# Editing a nanobody against a YciI family protein

The target was a YciI family protein from Mucilaginibacter.

Target sequence: MQYIVTGYDFTDEGAVQRRLNVRPHHLDFARATKAAGNLISAAAILNEEGNAVGSVMFLQFETEEELNAWKSAEPYVTQGVWETVDVKPARVADL

Starting nanobody, numbered sequentially along the chain: QVQLVESGGGSVQAGGSLRLSCVASGDTFSVYAMGWFRQAPGKEREGVAALFVFPGVTYYADSVKGRFTVSLDNAKNTVYLQMNSLKPEDTALYYCAAQVVLNFKLLRPSAYQYWGQGTQVTVSA

The predicted pose of the binder on its target:
């Protein structure tokens, strides 16, 4: 099953610095997730000023249990970068 | 490059408790997850409990939820399995395993690269 996962950052005064501090860990985890075959693509969501305010990730897992395991270990979740996480089932176009 | 040594197995009457330990050594900083597995005679090895080393989130097979607790002491590189309310069907050889290649199937033996020798748990009626 494929998923669109959207993380929306916190908006407190420390949120931007927290994303920057956690980003190296997030990218290492994302690279490992991609090597495992579970990450299709990812992007930062930018505001009008070009600053990151969230993330979108295209993921695939055989079970929802695996998706939940991924979410529980994701550094942007565990270290308080994303305030909310939206998960939608998806069919990623083969382009 | 990861060595795992289990201990704490033994015989106990139904309703009793045991605590298993697994000491990890070698290249332990590369470990994503630790898991406990068991194999009864004539059966396939099955996942019992596991955790991600960071942040310590735990996972359990339905058959042991509420009775077993997995935990990690990072300072000692030791993972524990506390087994309470033991039943005869819990009788098995229990294995510790370490995952160094990320895989989200935490209770699947195929998701793990390093294995201990096993410790026997026997639960009598």

All structures and outcomes described here were computational predictions, and none was measured.

Step 1. The F52W variant showed greatly improved predicted binding and became the running best. The binder's Phe52, in CDR2, had rested against Ala69 and Ala73 on a target helix. Trp52 kept both contacts, reached Ser72, and hydrogen-bonded to Ser72 and the Ala69 backbone. Small helical residues leave room for a broad ring, and tryptophan's ability to combine packing with hydrogen bonding probably explained the gain.

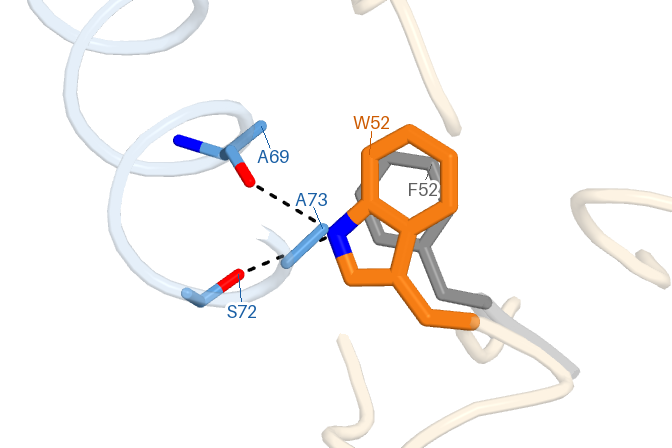
F52W beside Ala69, Ser72 and Ala73, with the old side chain gray, the new one orange and target residues blue. The close-ups each come from a single predicted structure, whose polar contacts are dashed; the discussion ignores those that don't recur across predictions.

Step 2. By the model's reckoning, the P55A variant was about as good a binder as the running best, and it was not kept. Proline and alanine at this CDR2 position both touched the target's Thr78, suggesting that a methyl group was enough.

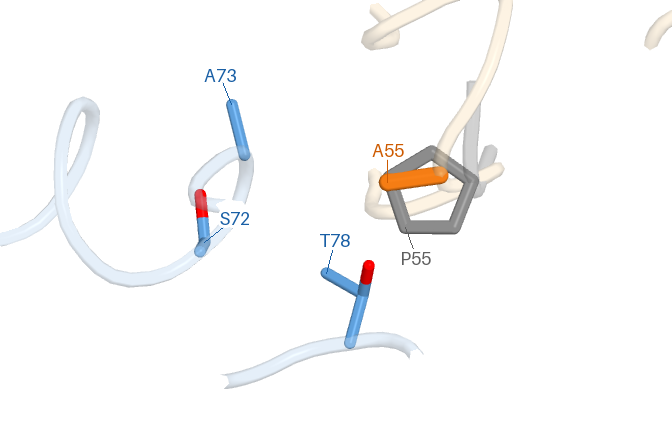
P55A with the target's Ser72, Ala73 and Thr78.

Step 3. For the binder carrying L102Y, predicted association was strongly disfavored relative to the running best. Leu102, in CDR3, had nestled against the target's helical Phe29, Ala32 and Thr33. The variant could not be placed reliably, so its contacts were unknown, but a longer, rigid tyrosine may have fitted this largely nonpolar patch poorly.

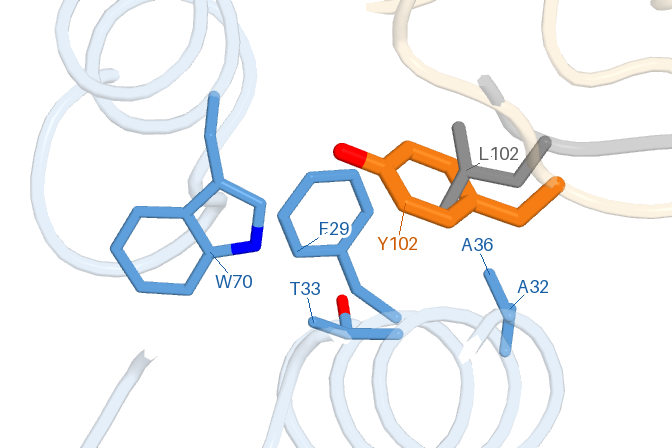
L102Y with the target's Phe29, Ala32, Thr33, Ala36 and Trp70.

Step 4. With F104D in place, predicted binding was far weaker than for the running best. The binder's Phe104, in CDR3, had filled a pocket lined by the target's Phe29, Thr33, Asn38, Phe61, Glu66, Ala69 and Trp70. No dependable pose emerged with aspartate, which would presumably leave this aromatic pocket underfilled and bury a negative charge near Glu66.

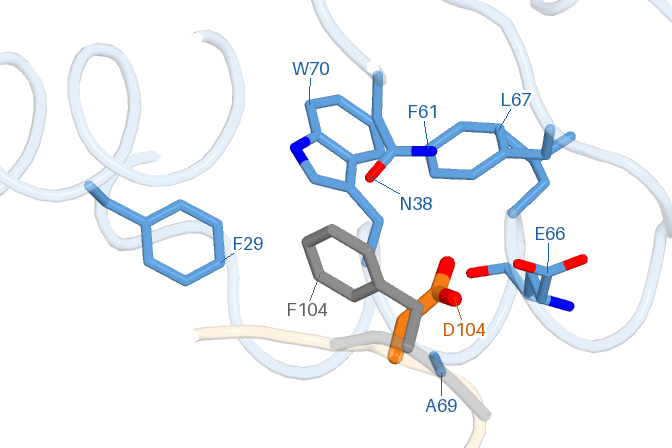
F104D laid onto the earlier design's pose, with target residues including Phe29, Phe61, Glu66 and Trp70.

Step 5. The variant combining Y32P, P55T and V57I showed sharply reduced predicted binding. In CDR1, Tyr32 had grazed the target's Ala32, whereas proline made no lasting contact. In CDR2, Thr55 and Ile57 preserved the contacts with the target's Thr78 and Ser72. Elsewhere, the binder's Phe54 lost Gln79 and its Leu102 lost Thr33. Proline may have distorted CDR1, but no single edit could be blamed.

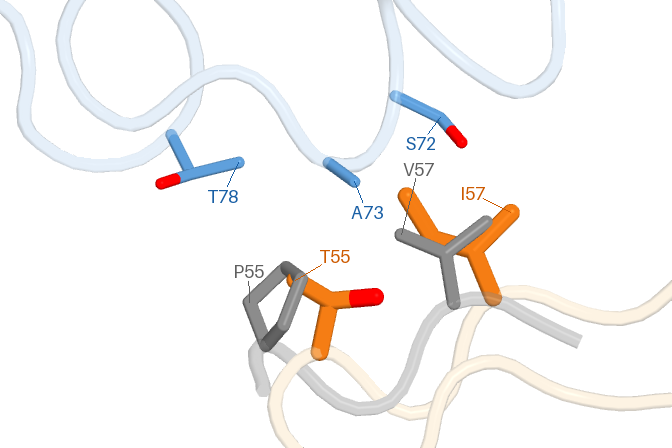
P55T and V57I with the target's Ser72, Ala73 and Thr78.

Step 6. The model rated the K105F variant a much weaker binder than the running best. Lys105, in CDR3, had formed a salt bridge with the target's Glu62 and lain against Glu66. Phenylalanine touched both glutamates but could not pair with their charges, which suggested that this acidic patch needed more than simple contact.

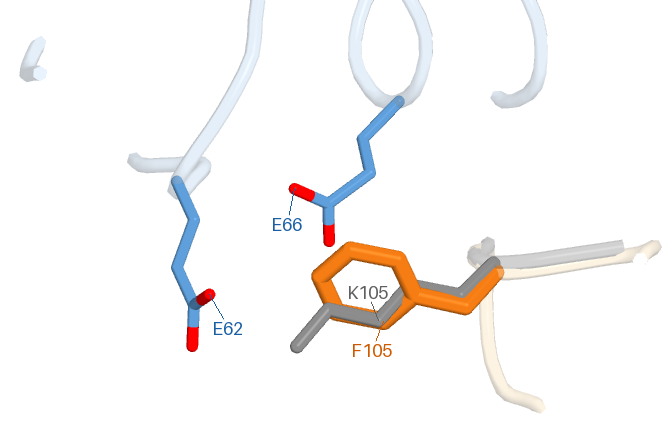
K105F with the target's Glu62 and Glu66.

Step 7. For the binder carrying Y59D, predicted association was heavily disfavored. Tyr59, in CDR2, had leaned on the target's Ala69 and hydrogen-bonded to Ser72. Aspartate, probably too short to reach, held neither contact, and the binder's Leu102 also slipped away from Thr33.

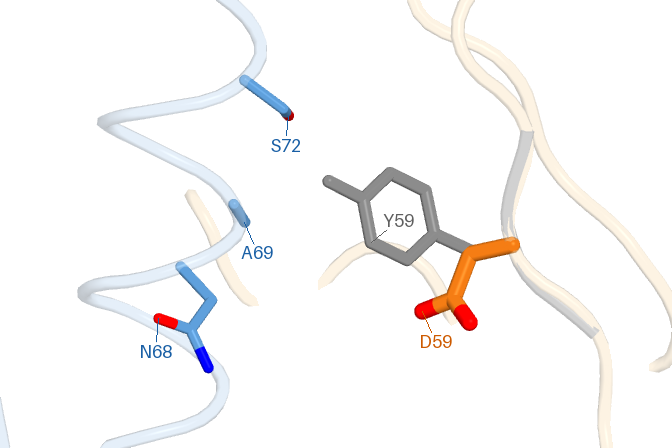
Y59D with the target's Asn68, Ala69 and Ser72.

Step 8. With Y32W in place, predicted binding was stronger, and this variant became the running best. Where the binder's tyrosine had only brushed the target's Ala32, tryptophan settled against both Ala32 and Phe29. The larger ring probably covered more of the nonpolar patch that Leu102 already occupied.

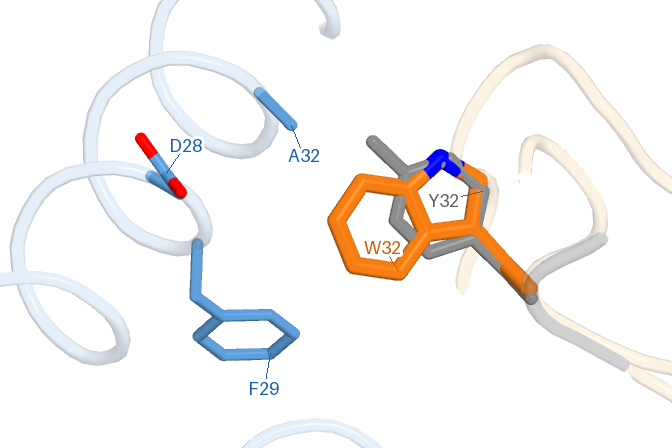
Y32W with the target's Asp28, Phe29 and Ala32.

Step 9. The variant combining Y59W, L102K and F104Y showed greatly reduced predicted binding. It had no trustworthy pose to compare with the old contacts. The edits enlarged the binder's ring beside the target's Ser72, put a charge at the Phe29 patch and added a hydroxyl in the aromatic pocket. Any of these could have been costly.

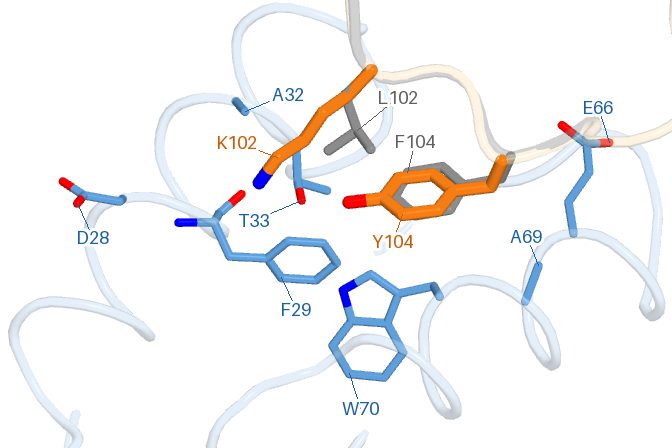
F104Y and L102K laid onto the earlier design's pose, with target residues including Phe29, Ala32, Thr33 and Trp70.

Step 10. By the model's reckoning, P55A, now tried alongside Trp32, gave about as good a binder as the running best and was again left out. Alanine retained the contact with the target's Thr78. The neighboring binder residue Phe54 picked up Pro75, without evident benefit.

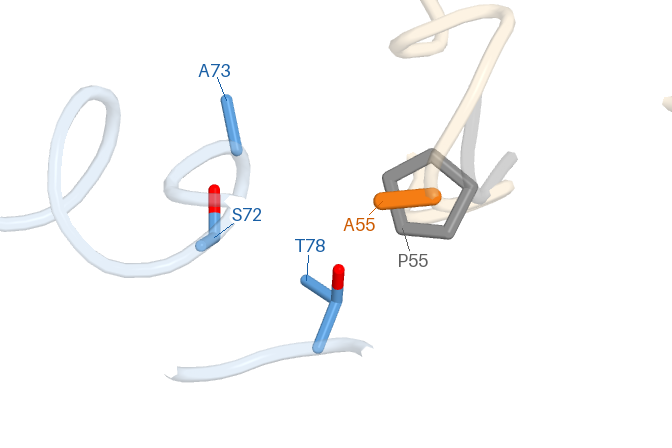
P55A beside the target's Ser72, Ala73 and Thr78.

Step 11. For the binder carrying W32Y, W52R and F104V, predicted association was strongly disfavored, and the model found no reliable placement. The edits undid the gain at binder position 32, replaced the ring against the target's Ala69 and Ala73 with a flexible, charged chain, and shrank the side chain in the aromatic pocket. Lost packing was a plausible cause, though their separate contributions were unknown.

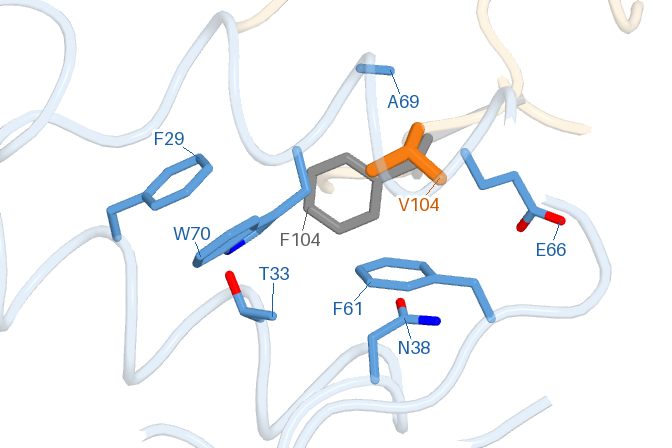
F104V laid onto the earlier design's pose, with target residues including Phe29, Phe61 and Trp70.

Step 12. With Q113D in place, predicted binding was about the same, so the running best stood. Neither glutamine nor aspartate at this CDR3 position made persistent contact with the target, which probably explained why the added charge mattered so little.

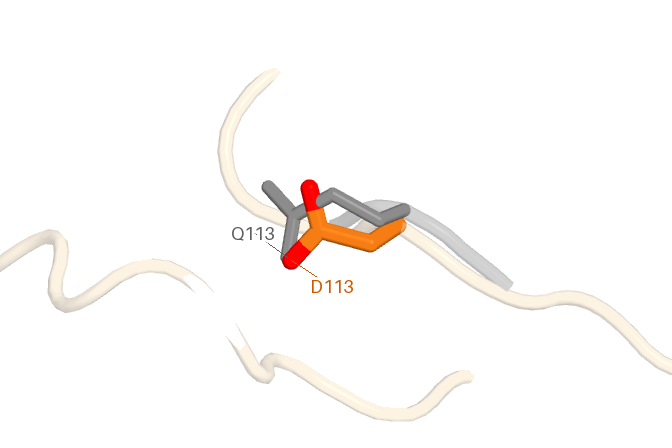
Q113D, with no target residue close enough to be drawn.

Step 13. The Y59R variant showed reduced predicted binding. Arginine gave up the binder tyrosine's contact with the target's Ala69 and its hydrogen bond to Ser72, and only skimmed Glu65. As with aspartate, losing the hold on this helix seemed to matter, and a nearby opposite charge did not make up for it.

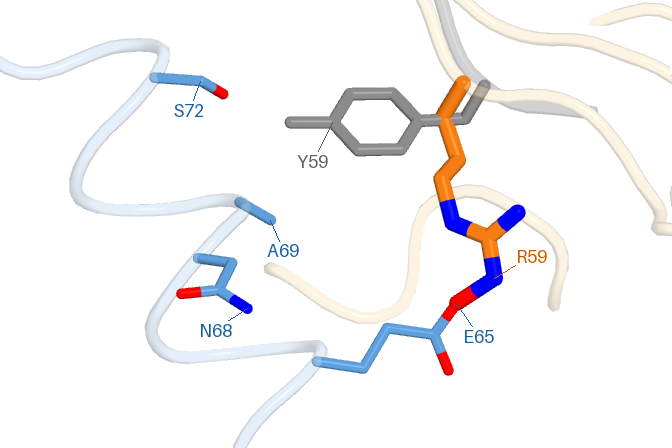
Y59R with the target's Glu65, Asn68, Ala69 and Ser72.

Step 14. The model judged the W52E variant a far weaker binder than the running best. Glutamate still touched the target's Ala69 and hydrogen-bonded to Ser72, but lost the backbone bond and the packing against Ser72 and Ala73. The binder's Leu102 and Phe104 both lost Thr33. A hydrogen bond to Ser72 apparently could not stand in for the whole ring.

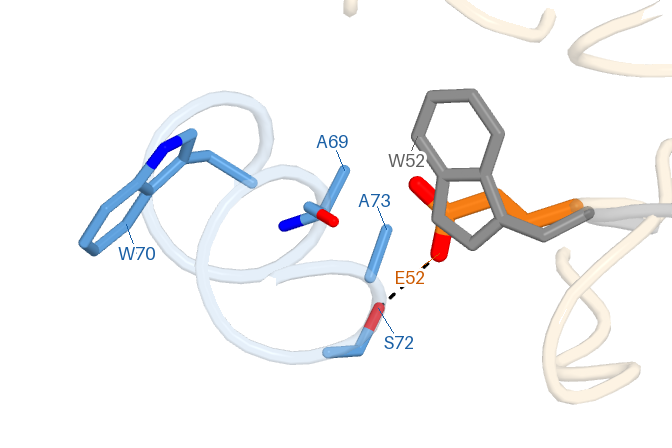
W52E with the target's Ala69, Trp70, Ser72 and Ala73.

Step 15. For the binder carrying P55A, V57T and Y59H, predicted association was favored, and all three edits entered the running best. Ala55 still touched the target's Thr78. Thr57 kept valine's packing against Ser72 and added a hydrogen bond to its backbone, while His59 kept tyrosine's bond to Ser72 but lost Ala69. The binder's Leu106 now met Ala69, and its Phe54 gained His25 and Pro75. P55A alone had been neutral, which pointed toward the other edits or the combination, without isolating either one.

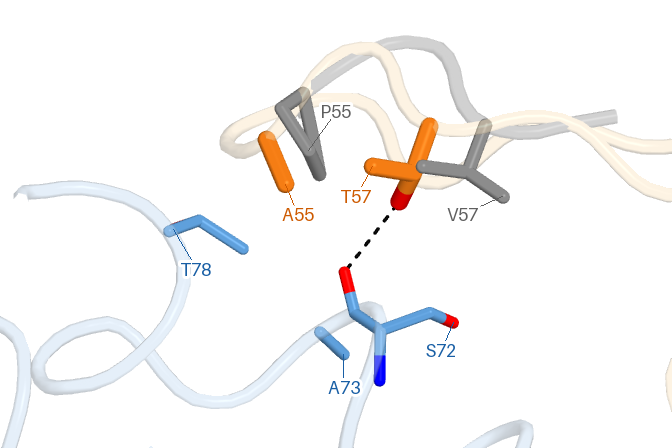
P55A and V57T with the target's Ser72, Ala73 and Thr78.

Step 16. With W52S in place, predicted binding was far weaker than for the running best. Serine lost both of tryptophan's hydrogen bonds and only grazed the target's Ala73. The binder's Phe54 traded His25 and Gln79 for Phe29 and Ala73, and its Ala55 traded Thr78 for Ala73. The loop seemed to shift toward the vacated space without compensating for the missing ring.

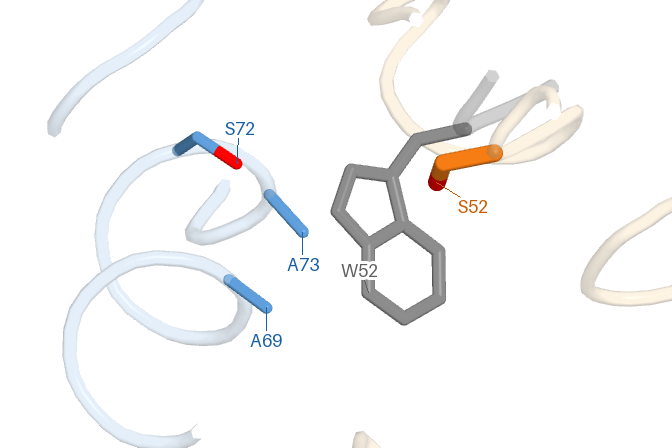
W52S with the target's Ala69, Ser72 and Ala73.

The best design overall came from step 15. It carried Y32W, F52W, P55A, V57T and Y59H, had a confidently modelled interface, and was predicted to bind far better than the starting nanobody.

Final sequence: QVQLVESGGGSVQAGGSLRLSCVASGDTFSVWAMGWFRQAPGKEREGVAALWVFAGTTHYADSVKGRFTVSLDNAKNTVYLQMNSLKPEDTALYYCAAQVVLNFKLLRPSAYQYWGQGTQVTVSA

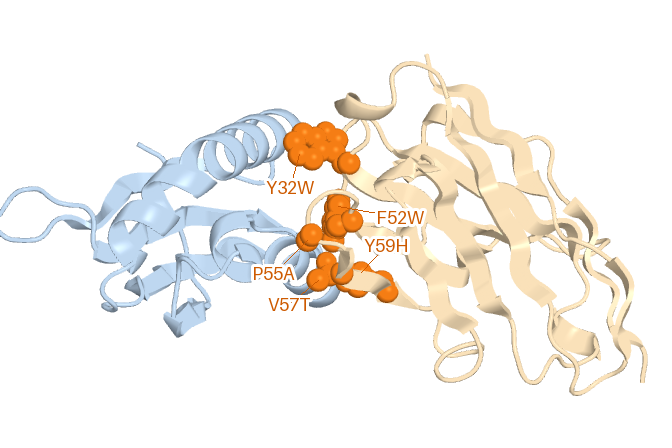
The final complex, with the target pale blue, the binder pale orange and side chains that differ from the start as orange spheres.

Against this target, the predictions favored large aromatic side chains on nonpolar helical surfaces, supported by well-placed polar bonds. The binder did best with tryptophan at 52 over the target's Ala69, Ser72 and Ala73, and tryptophan at 32 against Phe29 and Ala32. In CDR3, the predictions favored keeping Leu102 on that same patch, Phe104 in the aromatic pocket and a positive charge at 105, where lysine finally paired with both Glu62 and Glu66. The target's Ser72 suited neutral hydrogen-bonding partners: tyrosine or histidine at binder position 59, with threonine at 57 supported only in combination. Position 55 tolerated proline or alanine, and 113 accepted aspartate.

The predictions argued against glutamate or serine at 52, either charge at 59, tyrosine at 102, aspartate at 104 and replacing the charge at 105 with a nonpolar ring.